Designing a minibinder for a phage integrase SAM-like domain

The target is a phage integrase SAM-like domain-containing protein from Parabacteroides, possibly just one domain of it. The site comprises its N-terminal tail, the helix that follows, and the stretch from Glu88 to Leu90.

Target sequence: MTQNIFVYMDFQVARKREAGKDSTADLYRVVRNRLYRFWKGASLQWTDITTAMVDDFGGSLRAEGLAVNTVNSYLSSFRALCHTALREGLPGPACDPFAGLHLKREE

Starting minibinder, 73 residues: SEEESLSRVERGLLRLVVYAYGENLGEPQSEEELRRIIRRLKKRLGMKISDTAVDTLAMFAFQRLEEMRRRAQ

Folding the sequences together gives this model.
């Protein structure tokens, strides 16, 4: 069963909807669902989020036929959720899971 | 269930607390301890939920964690 990361993502989706930010909430929900499919429903720990994992996730999205800009939007949203979790100190990472990770911008 | 009367955000917070403590069950959390945790989270997040909602969330979180402990035994 998926654990605290997906529960945290669902919580942030709900927060964005309550704030009236439906477009952001929809984006977060799509990312959450795509990540869940990518991880095949197994337990995802905050320590599993590495540069290699993020690259593999981006690759899986491209393999589904998503455009580069769409993939970048999804990965940026995922990074933003992880940074928020670290900053807020909620049941999430003890340290920045994106430490040393650099998301390349493509046009 | 009674949890369905909670707002979407309140249900999200409930699940977050339950899974955070359910995954790392060591010492049992009292309802009062859960209330303090939830109140701290409310403050950190700037959430505008009532004190009654905090009490309700603590009660539901305690019940779910207690149920999880029973099933793990």
């Amino acid at each position: 069963m998926t654990q605290n990361i997906f529960v945290y993502m669902d919580f942030q989706v709900a927060r964005k909807r309550e704030a009236g930010k439906d477009s952001t909430a929809d984006l977060y929900r799509v990312v959450r669902n795509r990540l869940y499919r990518f991880w095949k429903g197994a337990s995802l720990q905050w320590t599993d989020i590495t540069t290699a994992m993020v690259d593999d996730f981006g690759g899986s999205l491209r393999a589904e036929g998503l455009a580069v800009n769409t993939v970048n939007s999804y990965l940026s949203s995922f990074r933003a959720l992880c940074h928020t979790a670290l900053r807020e100190g909620l049941p999430g990472p003890a340290c920045d899971p994106f430490a040393g990770l650099h998301l390349k911008r493509e046009e | 269930s009674e949890e369905e009367s909670l707002s979407r955000v309140e249900r999200g917070l409930l699940r977050l607390v339950v899974y955070a403590y359910g995954e790392n069950l060591g010492e049992p959390q009292s309802e009062e301890e859960l209330r303090r945790i939830i109140r701290r989270l409310k403050k950190r997040l700037g959430m505008k939920i009532s004190d009654t909602a905090v009490d309700t969330l603590a009660m539901f979180a305690f019940q779910r964690l207690e149920e999880m402990r029973r099933r793990a035994q």

Every structure and effect described here is computed, resting on a model's assessment of the interface rather than on measurement. Each candidate edits the baseline, the best binder so far. At the outset, the model cannot place the binder on the target with confidence.

Q: What does L16F, in the binder's first helix, do?

A: The candidate ranks worse. Neither leucine nor the larger phenylalanine gives a reliable pose, so there are no contacts to explain the difference.

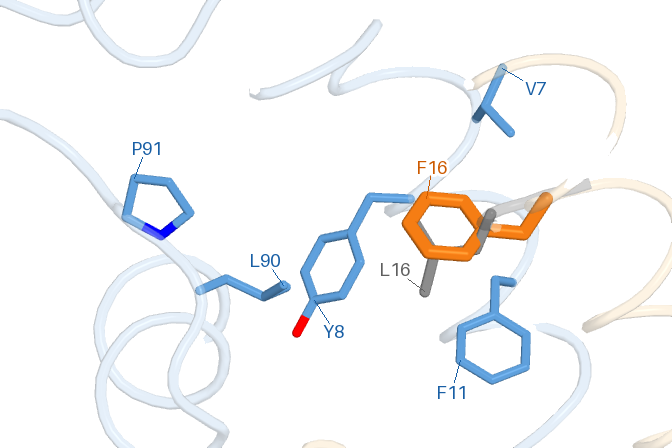
L16F is shown near target Val7, Tyr8 and Phe11, with the old side chain gray, the new one orange and target residues blue. Throughout, dashed lines are the polar contacts of just the one model drawn; only those that persist from model to model count as bonds in the text.

Q: How does L45Y, in the second helix, fare?

A: Predicted binding is weaker. Tyrosine brings an aromatic ring and a hydroxyl, but the binder's placement stays uncertain and the cause is unclear.

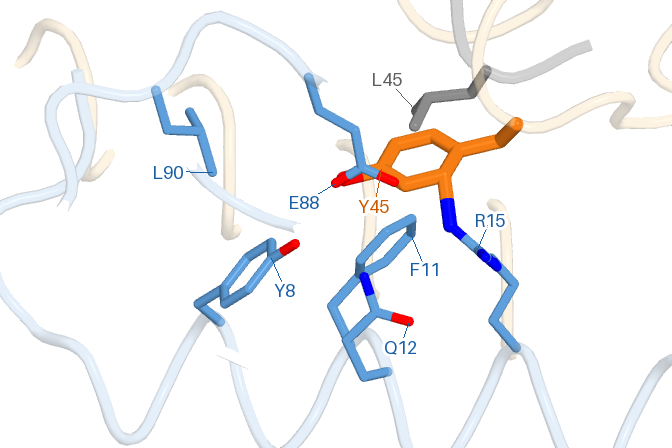
L45Y is shown with target Phe11, Arg15 and Glu88.

Q: What about R8Y with L13Q, both in the first helix?

A: Computed binding goes down. One edit removes a charge and the other makes a hydrophobic position polar. Without a dependable pose, neither can be singled out.

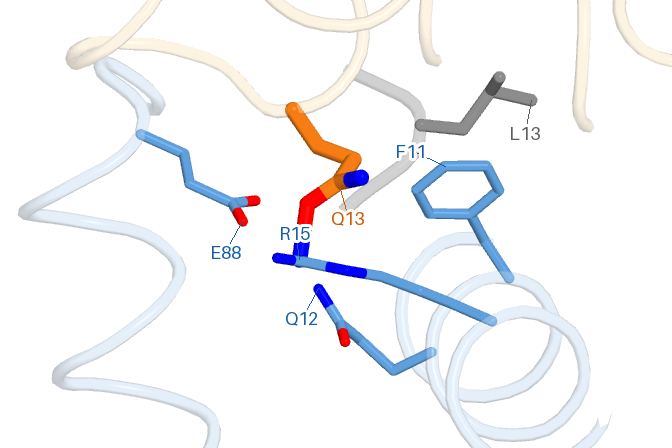
L13Q is shown near target Phe11 and Arg15, with the old binder laid onto the new pose.

Q: What follows from R44M, in the second helix?

A: It is expected to reduce affinity. Methionine keeps a long, flexible chain while dropping the positive charge, but the complex remains too uncertain to interpret.

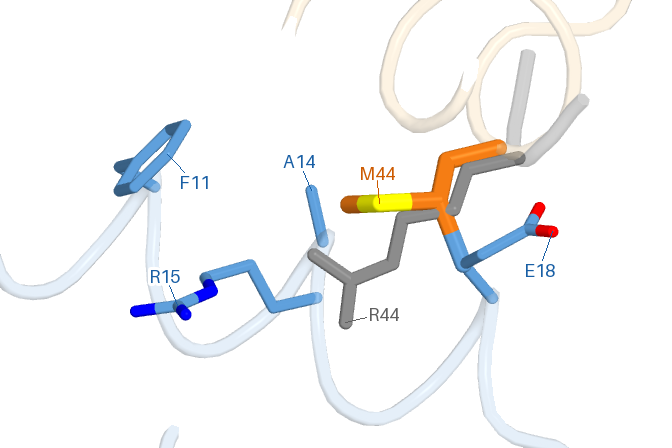
R44M is shown near target Ala14, Arg15 and Glu18, with the old binder laid onto the new pose.

Q: How do V9Y and E23Q perform together?

A: The pair ranks worse. It enlarges a first-helix side chain and neutralizes a charge in the following loop, again with no trustworthy contacts to say why that matters.

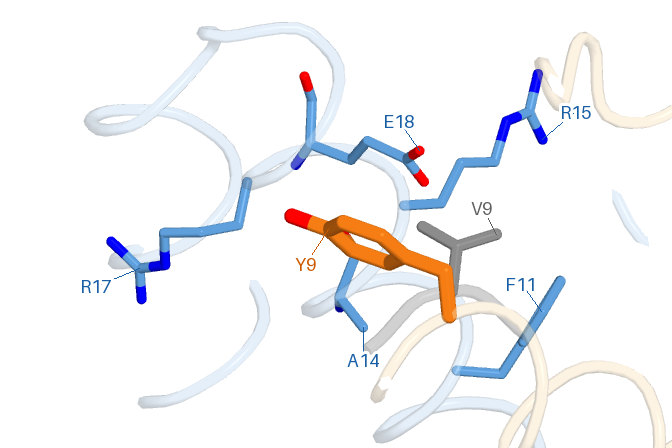
V9Y is shown with target Ala14, Arg15 and Glu18.

Q: What happens with G12A, in the first helix?

A: It is predicted to boost binding and becomes the baseline. The binder now has a confident pose, with its Ala12 resting against target Phe11. The added methyl group probably helps in two ways: it gives the aromatic ring a nonpolar surface, and alanine favors a helix more than flexible glycine does.

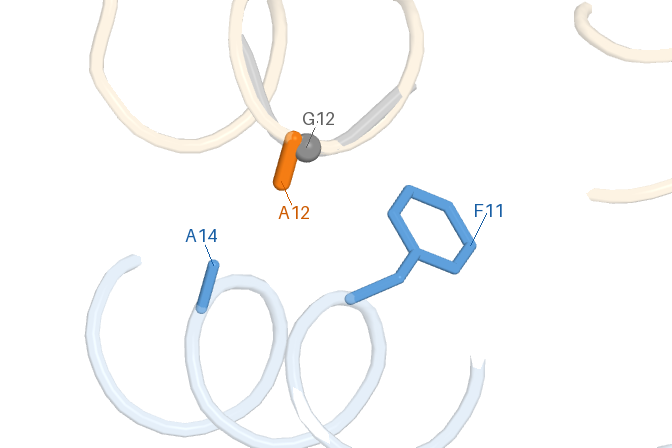
G12A is shown with target Phe11 and Ala14.

Q: And L13A, one position along?

A: Predicted binding is far weaker. Binder Leu13 lies against target Phe11, and trimming it to alanine costs the design its well-defined pose. This position seems to need a larger hydrophobic side chain to reach the ring.

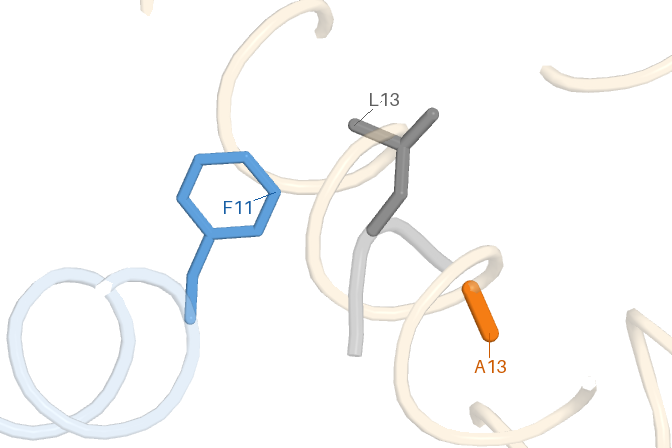
L13A is shown with target Phe11.

Q: What is the effect of E23L, in the loop?

A: Computed binding goes down sharply. Binder Glu23 hydrogen-bonds to target Thr2 and touches Thr2 and Gln3, whereas with leucine the model can no longer place the binder reliably. Leucine may suit this polar spot or the loop's shape poorly, though the lost bond alone need not be the cause.

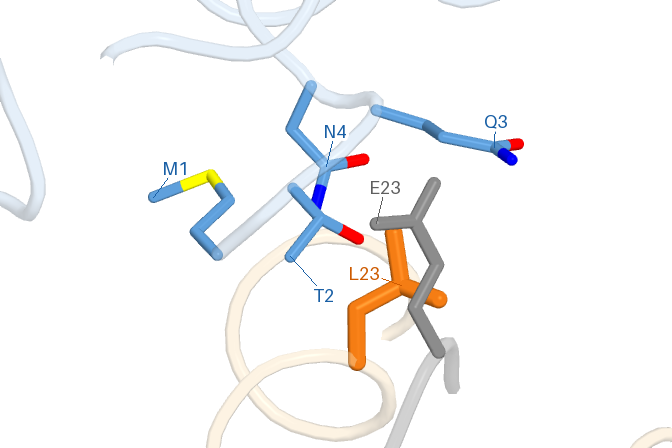
E23L is shown near target Thr2 and Gln3, with the variant laid onto the earlier pose.

Q: Where does Y19D, late in the first helix, lead?

A: It is expected to enhance affinity and is carried forward. Binder Tyr19 contacts target Asn4 and Val7, bonding to Asn4 through its own backbone. Aspartate keeps those neighbors, adds Gln3, and hydrogen-bonds to the backbone of Asn4. A short carboxylate plausibly suits the exposed backbone where the target's helix begins.

Elsewhere, binder Tyr21 meets target Met1, and binder Arg44 gains a salt bridge to target Glu88 and a hydrogen bond to the backbone of Arg87. These may share in the gain.

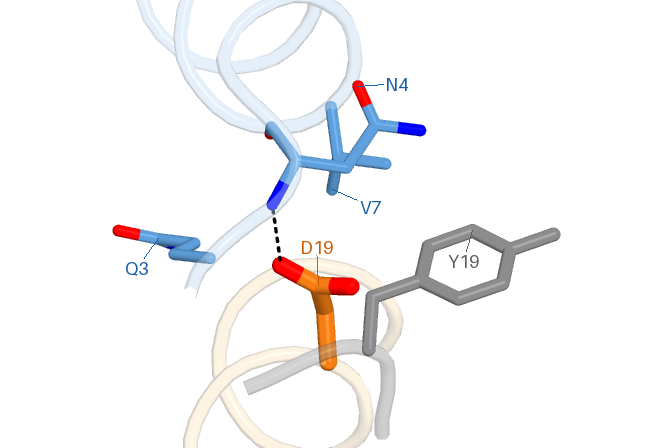
Y19D is shown with target Gln3, Asn4 and Val7.

Q: What does D19F do at the same position?

A: It ranks worse. Phenylalanine retains only target Val7, giving up Gln3 and the bond to Asn4. The contacts that binder Tyr21 and Arg44 had gained also vanish, and new packing of binder Arg8 on target Ala14 and binder Val9 on target Phe11 does not compensate. With both aromatics trailing aspartate, a small hydrogen-bond acceptor appears the better fit.

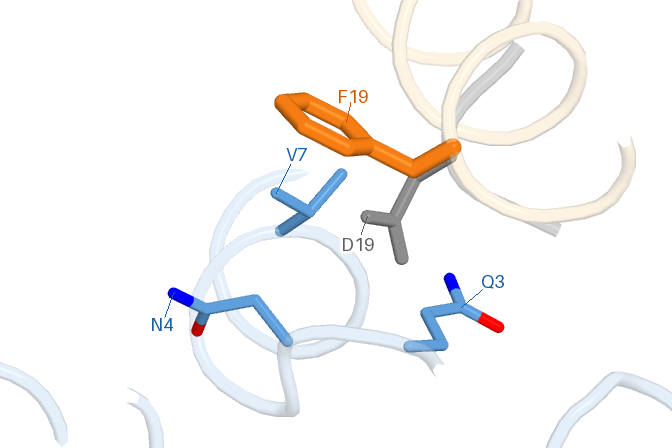
D19F is shown with target Gln3, Asn4 and Val7.

Q: How does A20M combined with L45F turn out?

A: Computed binding goes up, and both edits join the baseline. In the first helix, binder Ala20 only grazes target Met1, while the longer methionine packs against it. Binder Phe45 keeps leucine's contacts with target Phe11 and Glu88 and its backbone hydrogen bond to target Arg15, though it no longer packs on that arginine.

The gain comes even though binder Leu41 leaves target Leu90 and binder Arg44 loses its bonds to target Arg87 and Glu88. Fuller hydrophobic packing is a likely reason, but the credit cannot be divided.

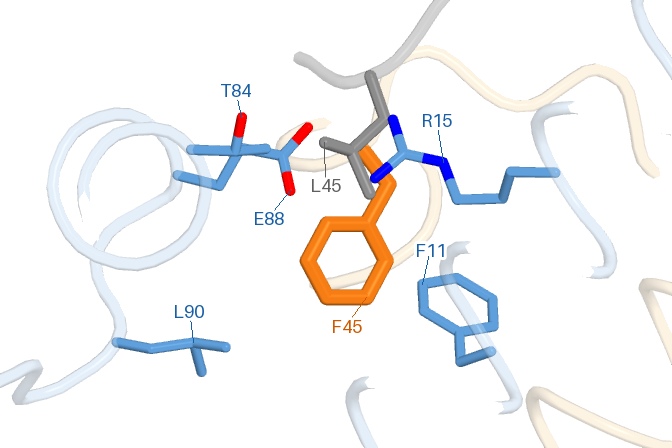
L45F is shown with target Phe11, Arg15, Glu88 and Leu90.

Q: What comes of V9W together with L16F?

A: They are predicted to diminish binding greatly. Binder Val9 sits against target Ala14, Arg15 and Glu18, and binder Leu16 against target Val7, Tyr8 and Phe11. With larger rings at both positions, the pose becomes uncertain. Crowding is plausible, and L16F also ranks worse alone, but either edit could be responsible here.

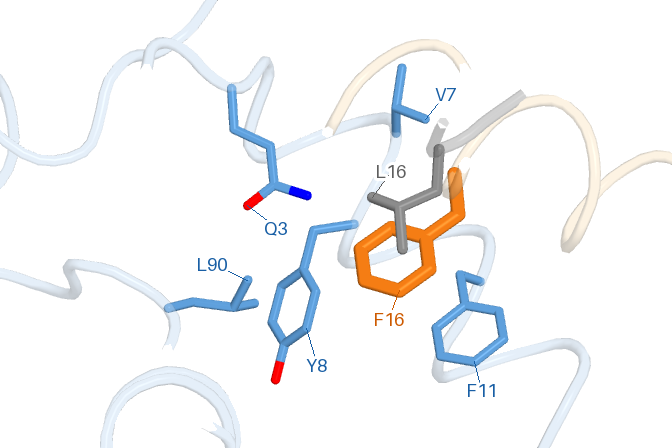
L16F is shown with target Val7, Tyr8 and Phe11.

Q: What about R8W with F45E?

A: This candidate ranks far worse. Tryptophan removes the like-charge pairing of binder Arg8 with target Arg17 and touches target Ala14. Binder Glu45 packs only on target Arg15, forfeiting the backbone bond and the contacts with Phe11 and Glu88. The binder's own Arg15 picks up target Val7 and a salt bridge to Asp10, while binder Asp19 loses target Gln3. A carboxylate probably sits badly between an aromatic ring and another acid, though the edit is not tested alone.

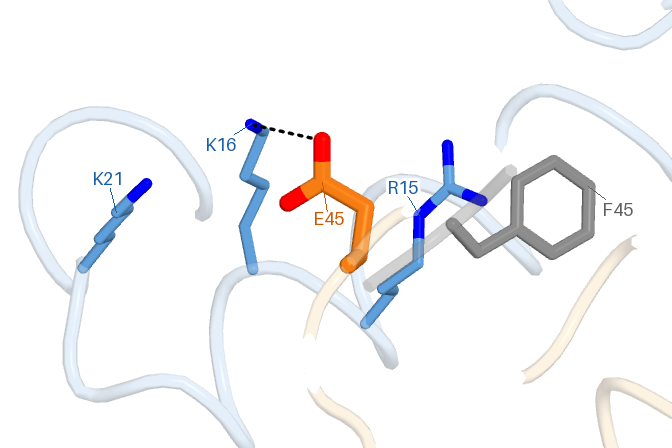
F45E is shown near target Arg15, Lys16 and Lys21, with the old binder laid onto the new pose.

Q: How do V9D and F45Y fare as a pair?

A: Predicted binding is much weaker. No reliable pose remains to show what becomes of binder Val9's packing along the target helix or binder Phe45's against target Phe11 and Glu88. Aspartate could repel target Glu18, and tyrosine's hydroxyl could be costly to bury, but the effects cannot be separated.

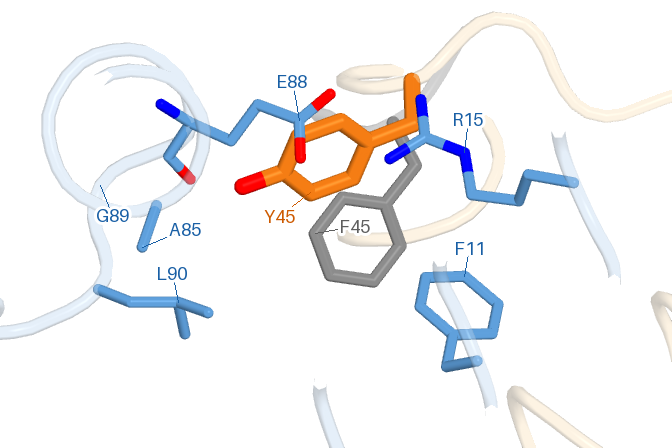
F45Y is shown near target Phe11, Glu88 and Leu90, with the variant laid onto the earlier pose.

Q: What happens with R8L and R44K?

A: They are expected to reduce affinity substantially. Binder Leu8 exchanges the repulsion from target Arg17 for contact with Ala14, while binder Lys44 hardly reaches target Glu88, which arginine lay against. Binder Phe45 gains packing on target Arg15, but binder Met20 and Glu23 lose target Met1 and Thr2. The binder may have shifted away from the target's tail. Relieving a charge clash evidently does not guarantee a better prediction.

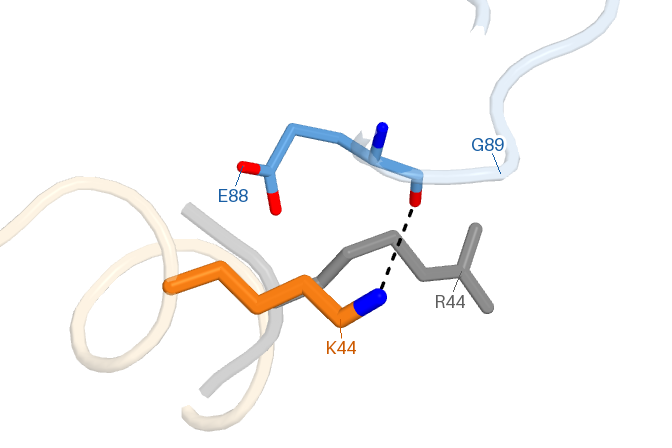
R44K is shown with target Glu88 and Gly89.

Q: What is the result of L13F with R44Q?

A: Predicted binding is stronger, making this the baseline. Binder Phe13 meets target Phe11 as leucine did, now ring against ring. Binder Gln44 replaces arginine's packing on target Glu88 with a hydrogen bond to that residue's backbone, a natural role for an amide. Either edit or both may supply the gain.

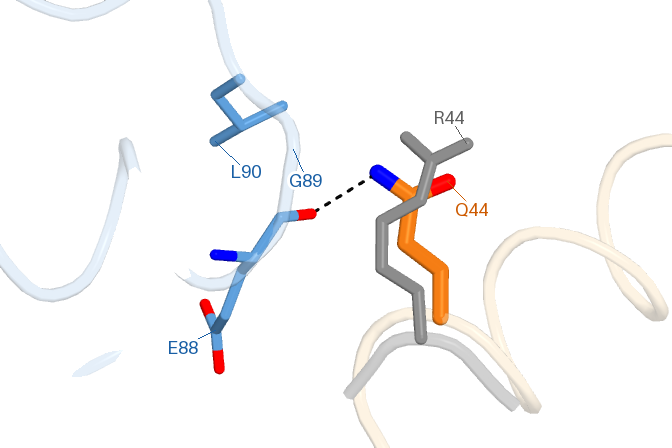
R44Q is shown with target Glu88, Gly89 and Leu90.

Q: What does F13Y do?

A: Computed binding goes down. Tyrosine still touches target Phe11, while farther away the bond between binder Glu23 and target Thr2 disappears. The hydroxyl may be unwelcome in this nonpolar patch, but the contacts do not settle the cause.

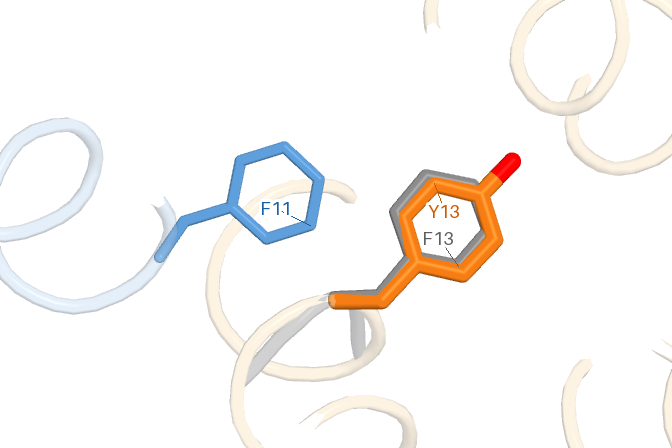
F13Y is shown with target Phe11.

Q: How does E23P compare?

A: It ranks about the same, and the baseline keeps Glu23. Proline only brushes target Thr2 and gives up glutamate's hydrogen bond. That bond therefore looks dispensable here, so the earlier drop with leucine probably has another cause, perhaps involving loop shape.

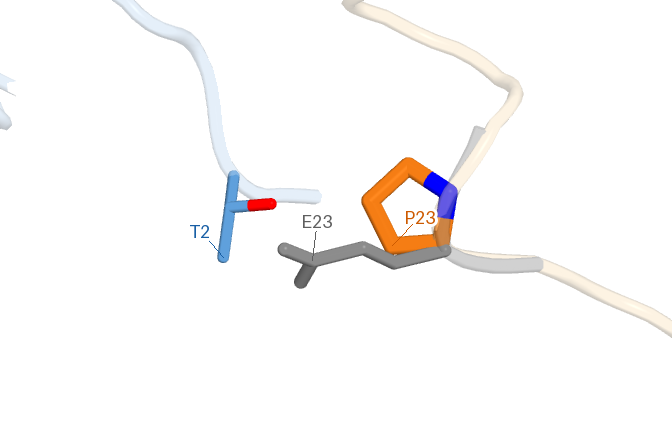
E23P is shown with target Thr2.

Q: And E23P together with R36E?

A: Predicted binding is essentially unchanged, and neither edit is kept. Binder Pro23 again makes only glancing contact with target Thr2. Position 36, in the binder's second helix, has no consistent target contact as arginine or glutamate, which likely explains why reversing its charge matters little.

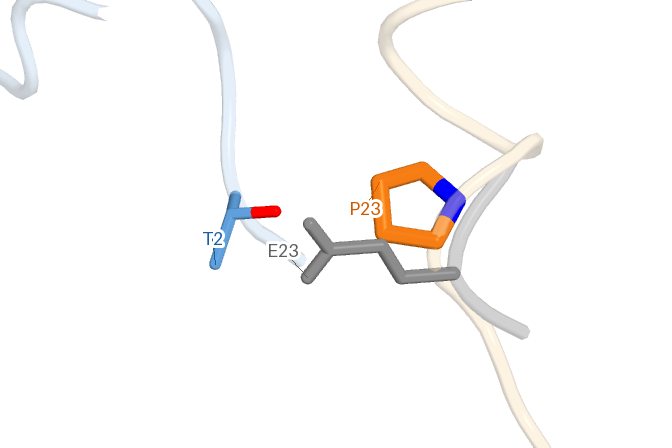
E23P is shown with target Thr2, in the candidate that also carries R36E.

The best design carries G12A, L13F, Y19D, A20M, R44Q and L45F. It ranks far better than the start and has a confidently predicted interface.

Final sequence: SEEESLSRVERAFLRLVVDMYGENLGEPQSEEELRRIIRRLKKQFGMKISDTAVDTLAMFAFQRLEEMRRRAQ

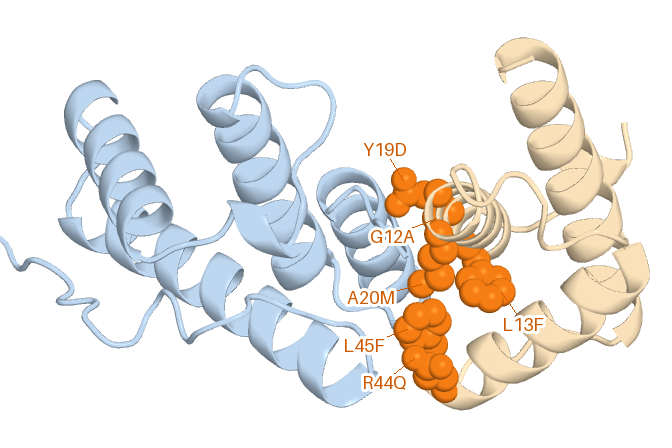
The whole final complex is shown with the target pale blue, the binder pale orange and side chains that differ from the start as orange spheres.

For this target, the predictions favor a hydrophobic cluster around its Phe11, formed by binder Ala12, Phe13, Leu16, Phe45 and Met47. Position 12 prefers alanine to glycine, and position 13 a sizable nonpolar side chain. Leu16 also covers target Val7 and Tyr8, Phe45 reaches target Glu88 and Leu90, and compact binder Val9 lies along target Ala14, Arg15 and Glu18.

Around that core, they favor polar groups that bond to the target's backbone: binder Asp19 to Asn4 and binder Gln44 to Glu88. Binder Met20 supplies nonpolar reach to target Met1. The support for Phe13, Met20, Gln44 and Phe45 comes largely from paired edits. Position 23 accepts glutamate or proline.

The predictions disfavor alanine or tyrosine at binder position 13, phenylalanine at 16, aromatics at 19, leucine at 23 and tyrosine at 45. Bulky or acidic residues at 9, glutamate at 45 and replacements for Arg8 also merit caution, though each appears only alongside another edit.